# A helical minibinder against YhbY

The starting design is a helical minibinder of 81 residues that rests its second helix against YhbY, a bacterial RNA-binding protein involved in ribosome assembly.

Target sequence: MPDDVPTEPKAPSPADAPVEPNAAARRPAPELNGAARKRLRALAHPLKPVVMVGEAGLSPSVLAALDEALARHELVKVRLRQPEDKRGTARELAEAMGAALCGVVGHTVILYRPDPDAPRIELPGGA

Starting binder: PSVEEMVEKIKSEYLEVLKSEGNEAGVRAFNLAQLIRRVAKQLSPEELEYFKRELVSFFESMAKRHNDPAAVRLKRVVEEQ

On helix 2, binder V27 lies against target L58 and L63, and binder F30 settles among target V53, G57, L58, T89, E92 and L93. Binder N31 hydrogen-bonds to the backbone of target L58, and binder Q34 to target T89. Further along, binder R37, R38 and K41 face an acidic region formed by target E55, E84, D85 and E92. From helix 4, binder R73 forms a salt bridge with target E95.

All structures and binding outcomes here are computed predictions, untested by experiment. Each variant is built on the best design so far, called the parent, and compared with it.

## R38E

The predicted consequence of R38E is greatly weakened binding. In the parent, binder R38 leans on target E55 and hydrogen-bonds to its backbone. Glutamate cannot donate that bond and would bring a negative charge up to an acidic residue. Either could matter, but the variant has no reliable pose to check. R38 stays.

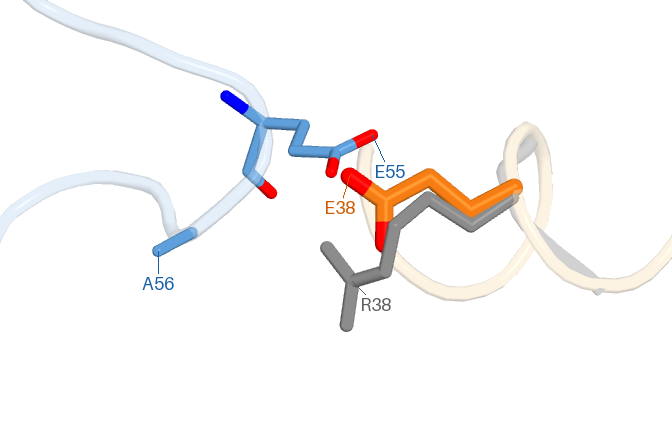
R38E laid onto the parent's pose near target E55 and A56, with the old side chain gray, the new one orange and target residues blue. Each close-up shows one of several predicted models, with close polar atoms joined by dashes; the text counts only contacts that most of the models share.

## G22Y/F30V

Computed for G22Y/F30V: much weaker binding to the target. Binder G22, in a loop, only grazes target A24, A25 and R26, whereas binder F30 is well seated against target V53, L58 and L93. Valine may leave that site underfilled, or tyrosine may disturb the loop. The variant cannot be placed with confidence and the effects cannot be separated. Both swaps are dropped.

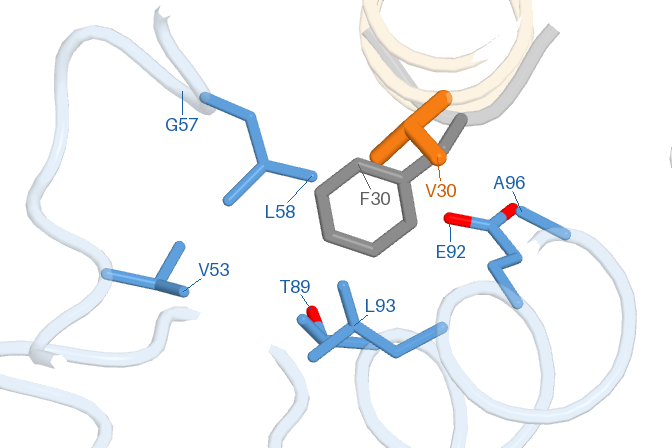
F30V with target V53, G57, L58, T89, E92 and L93.

## F30H

Were the binder to take on F30H, the expected result would be a large loss of binding. Histidine keeps a ring but is smaller and more polar, probably a poor match for the nonpolar side chains of target V53, L58 and L93. No dependable pose emerges, and the parent keeps F30.

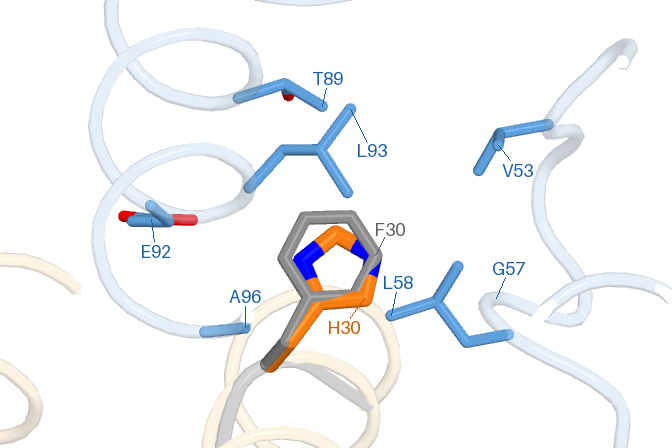
F30H laid onto the parent's pose, among target V53, L58, T89 and L93.

## A33S

As for A33S, the binder is predicted to end up binding better. On helix 2, alanine hardly reaches target E92, while serine rests against it. A small hydroxyl group plausibly suits this acidic neighbour.

The pose also shifts. Binder N23 comes onto target L63 and binder R37 onto target D85 and G88, while binder N31 stops packing against target L58 but keeps its hydrogen bond. The gain may therefore be spread along the helix. A33S is carried forward.

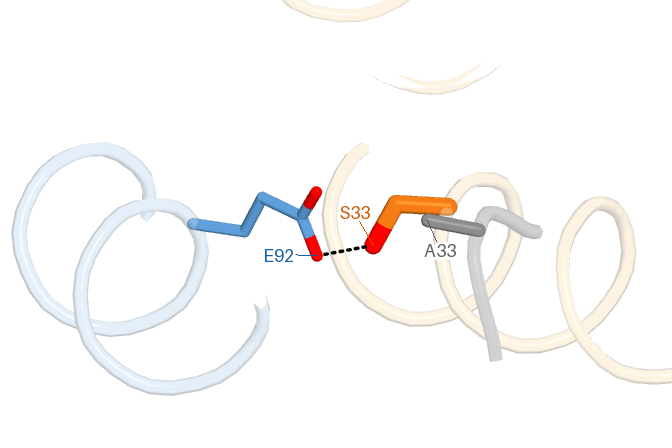
A33S beside target E92.

## N23E

The modelled consequence of N23E is weakened binding. Asparagine, at the start of helix 2, lies on target L63. Glutamate gives up that contact and sits near target D67, so repulsion between the acids is a likely cause. In the shifted pose, binder S33 also leaves target E92. The swap is not kept.

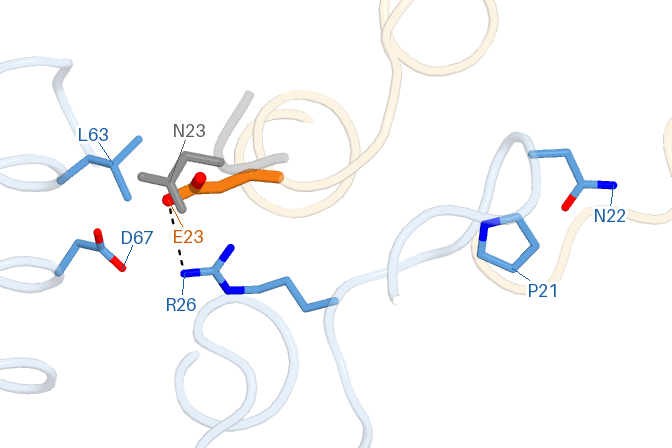
N23E with target P21, N22, R26, L63 and D67.

## R37M/R76E

For R37M/R76E, computed binding to the target is weaker. Binder R37 packs against target D85 and G88 and forms salt bridges with D85 and E92, while binder R76, on helix 4, sits near the like charge of target R91. The variant adopts a different pose in which neither new residue holds a lasting contact. Losing R37's interactions may outweigh any relief of repulsion, though neither swap is tested alone. The parent stands.

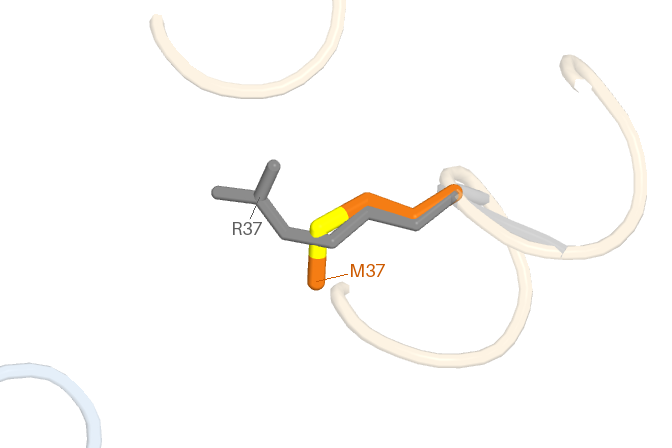
R37M with the parent laid onto the new pose and no target residue near enough to draw.

## N23Y/N31L

With N23Y/N31L, the binder would be expected to suffer a large loss of binding. In the parent, binder N23 touches target L63 and binder N31 hydrogen-bonds to the backbone of target L58. Tyrosine adds bulk and leucine removes the bonding amide, but with no trustworthy pose, this variant alone cannot say which matters. Neither is carried forward.

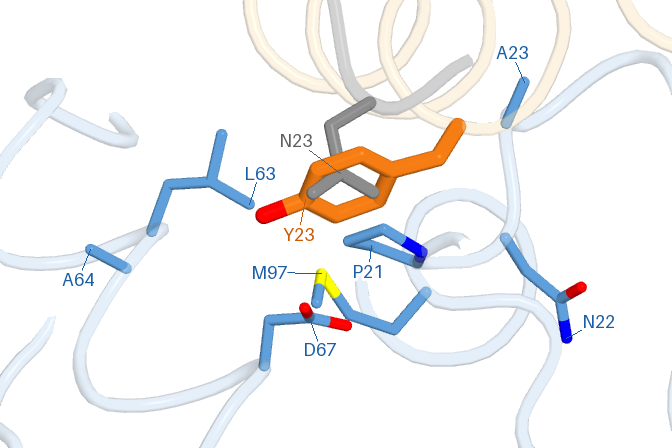
N23Y laid onto the parent's pose, near target N22, L63, D67 and M97.

## N31L

As for N31L alone, the binder ends up binding far worse in the prediction, again without a credible pose. Leucine is close to asparagine in size, but its side chain cannot bond to the backbone of target L58, which suggests that this bond helps position helix 2. The swap is enough to account for the previous result, leaving the effect of N23Y unknown. N31 stays.

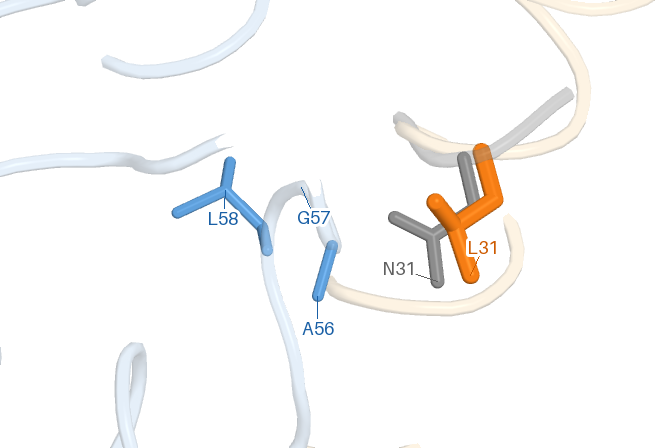
N31L beside target A56, G57 and L58.

## F30N

The predicted consequence of F30N is sharply weakened binding. A short polar amide replaces the ring that lies against target V53, L58 and L93, and the binder can no longer be placed reliably. Together with the histidine and valine variants, this suggests that the site needs both bulk and hydrophobicity. F30 is retained.

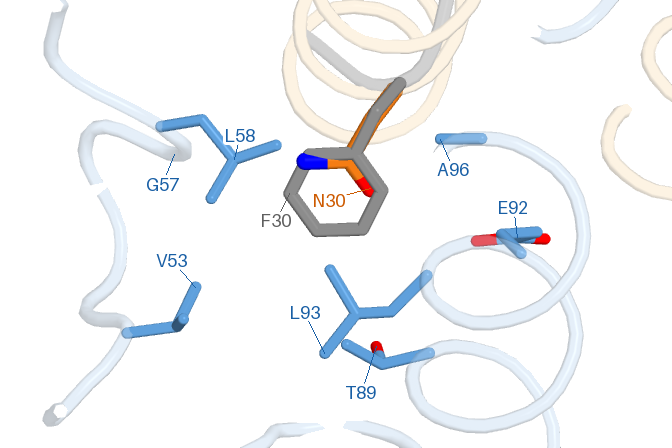
F30N laid onto the parent's pose, among target V53, L58, T89 and L93.

## V77R

Computed for V77R: weaker binding to the target. Binder V77, on helix 4, rests on target E92, and arginine instead forms salt bridges with target D85 and E92. However, the pose shifts, and packing is lost between binder N23 and target L63, binder S33 and target E92, and binder R37 and target D85. The new arginine may compete for acids that R37 already uses, displacing helix 2. The parent keeps V77.

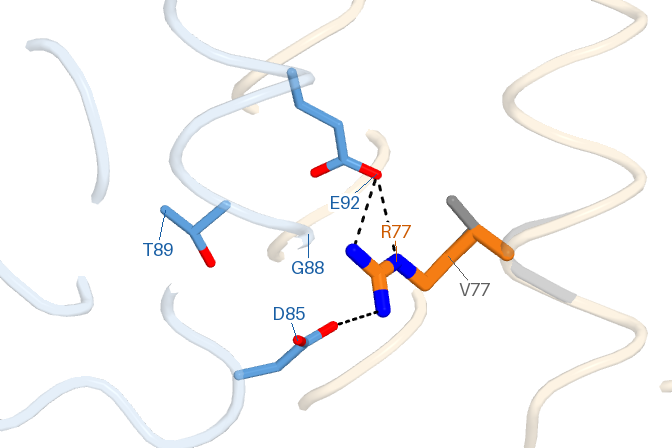
V77R with the parent laid onto the new pose, near target D85, G88, T89 and E92.

## N23R

Were the binder to take on N23R, predicted binding would be about unchanged. Arginine keeps the contact with target L63, extends to target A25 and forms a salt bridge with target D67. It also approaches the positive target R113, and the shifted pose takes binder S33 and V77 off target E92 and binder R37 off target G88. Gains and losses seem to cancel, and the parent stands.

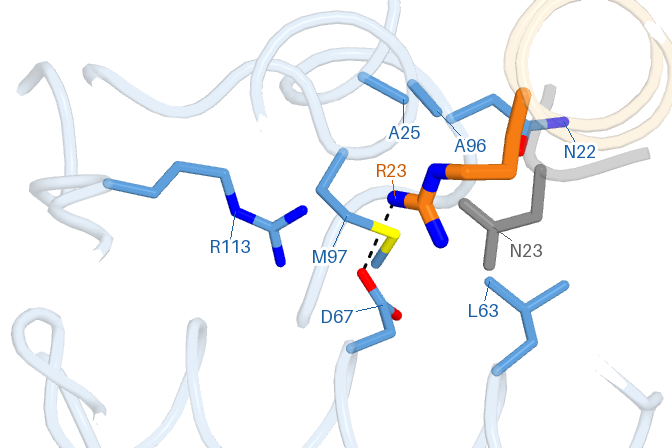
N23R with target A25, L63, D67, M97 and R113.

## N23L

As for N23L, the binder is modelled as binding about as well as before. Leucine keeps target L63 and, as the pose shifts, also lies against target D67 and M97. The position evidently tolerates a nonpolar side chain, but the contacts do not explain why the added packing brings no gain. The swap is not adopted.

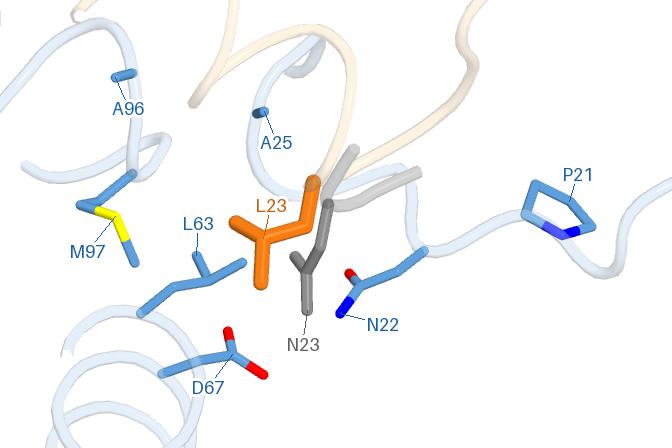
N23L with target A25, L63, D67 and M97.

## R37F

The predicted consequence of R37F is strengthened binding. Phenylalanine gives up the salt bridges to target D85 and E92 but still packs against D85 and G88. Glycine leaves the target's helix surface open, which may suit a flat ring. The shift in pose also moves binder E80 away from target E92, possibly easing repulsion. The parent now carries A33S/R37F.

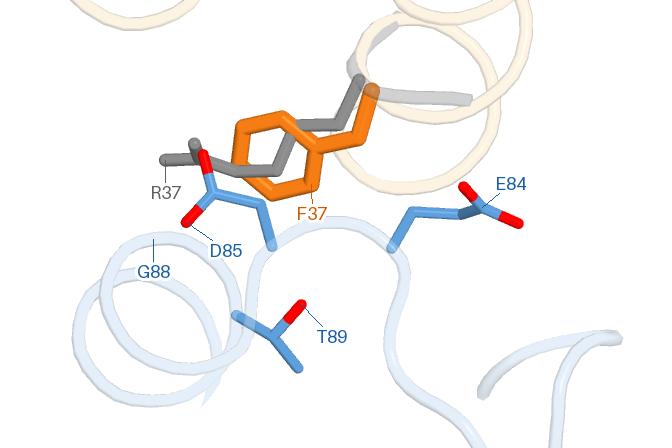
R37F with the previous parent laid onto the new pose, near target E84, D85, G88 and T89.

## H66N/E80D

For H66N/E80D, computed binding is essentially unaltered. Binder position 66, on helix 3, has no consistent contact with the target before or after. On helix 4, aspartate preserves the salt bridge that binder E80 makes with target R91. The pose shifts so that binder R73 pairs with target E95 and binder R76 moves away from target R91, with no clear net benefit. Neither swap is kept.

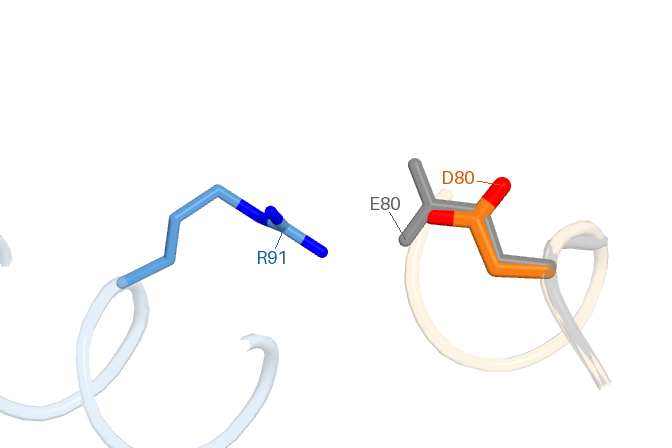
E80D beside target R91.

## F37D

Were the binder to take on F37D, the expected result would be a severe loss of binding. The ring's packing on target D85 and G88 disappears, and aspartate finds no stable partner in what is now a different pose. It is probably both too short for this surface and repelled by target D85 and E92. F37 stays.

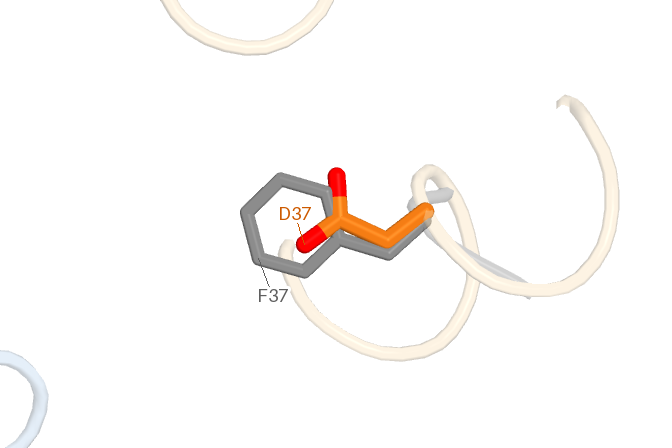
F37D with the parent laid onto the new pose and no target residue near enough to draw.

## F37T

As for F37T, the binder ends up with far worse predicted binding. The pose shifts, and threonine only brushes target E84 and D85, where phenylalanine lies against D85 and G88. Threonine is uncharged, so short reach looks like a problem even without repulsion. The parent is unchanged.

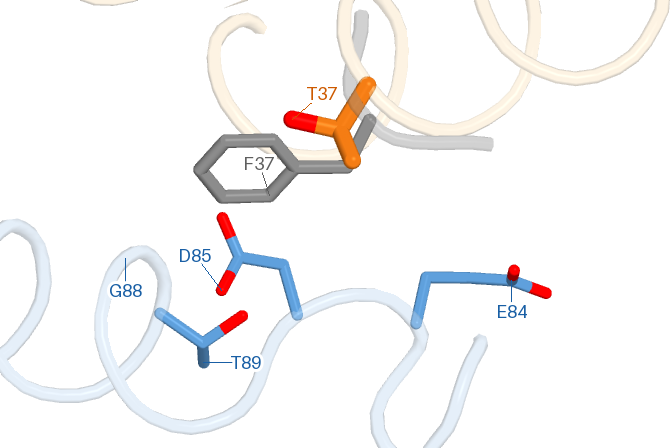
F37T with target E84, D85, G88 and T89.

## N23R

On the A33S/R37F parent, the modelled consequence of N23R is strengthened binding. Arginine again keeps target L63 and adds a salt bridge with target D67. As the pose shifts, binder R73 pairs with target E95, and binder N31 loses its packing on target G57.

This time the swap does not cost the packing on target E92, which may be why it helps here after being neutral earlier. The parent becomes N23R/A33S/R37F.

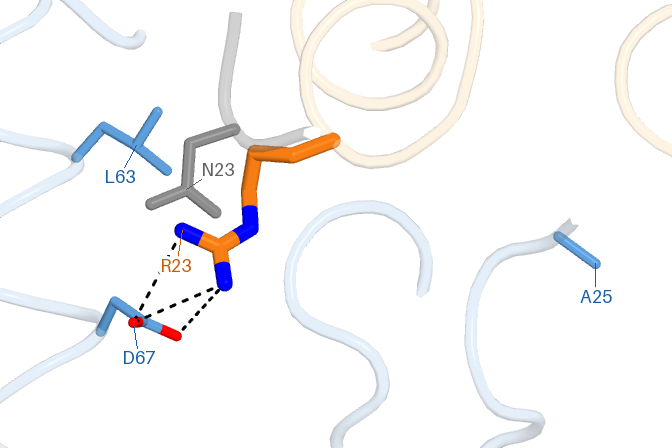
N23R with target A25, L63 and D67.

## V27A/F37R

Computed for V27A/F37R: tighter binding to the target. Alanine keeps the contacts of binder V27 with target L58 and L63. The restored binder R37 packs against target D85 and G88 and regains its salt bridges with D85 and E92, although it lacks the ring's contact with target T89 and sits near target R91.

In the shifted pose, binder R23 gains hydrogen bonds to the backbones of target A24 and M97 and lies against M97, while binder R73 loses a salt bridge with target E92. The smaller alanine may let this end of helix 2 settle closer, but neither swap can be credited separately. Both are kept.

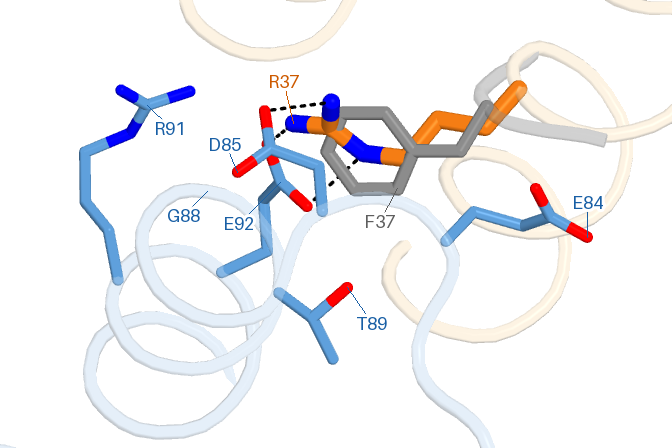
F37R with target E84, D85, G88, T89, R91 and E92.

## N23R/V27A/A33S

The best design overall carries N23R/V27A/A33S, with position 37 back at its original arginine. Its modelled interface is confident, and it is predicted to bind far better than the starting design.

Final binder: PSVEEMVEKIKSEYLEVLKSEGREAGARAFNLSQLIRRVAKQLSPEELEYFKRELVSFFESMAKRHNDPAAVRLKRVVEEQ

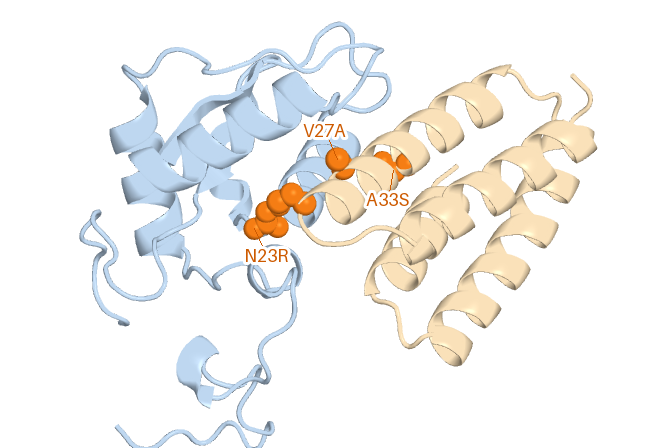
The final complex, with the target pale blue, the binder pale orange and side chains that differ from the start as orange spheres.

## What YhbY wants from a binder

The predictions favor an interface carried by helix 2. At its centre, binder F30 supplies a large hydrophobic ring for target V53, L58 and L93, and binder N31 an amide for the backbone of target L58. Small residues suit the neighbouring binder positions: serine at 33 against target E92, and alanine at 27, tested only alongside F37R, against target L58 and L63.

Around that centre, they favor side chains with reach. Arginine at binder position 23 spans target L63 and D67, though its benefit depends on the rest of the design. Binder position 37 does best with arginine or phenylalanine lying over target D85 and G88. Binder Q34 and K41 meet target T89 and E84 respectively, but are never varied. Helix 4 adds support, with binder V77 on target E92, binder R73 and R76 paired with target E95, and an acid at binder position 80 paired with target R91.

The predictions argue against acids at binder positions 23, 37 and 38, which all face acidic target residues. They also disfavor smaller or more polar residues at 30, leucine at 31, short side chains at 37, and arginine at 77, whose new salt bridges come with a loss of packing along helix 2.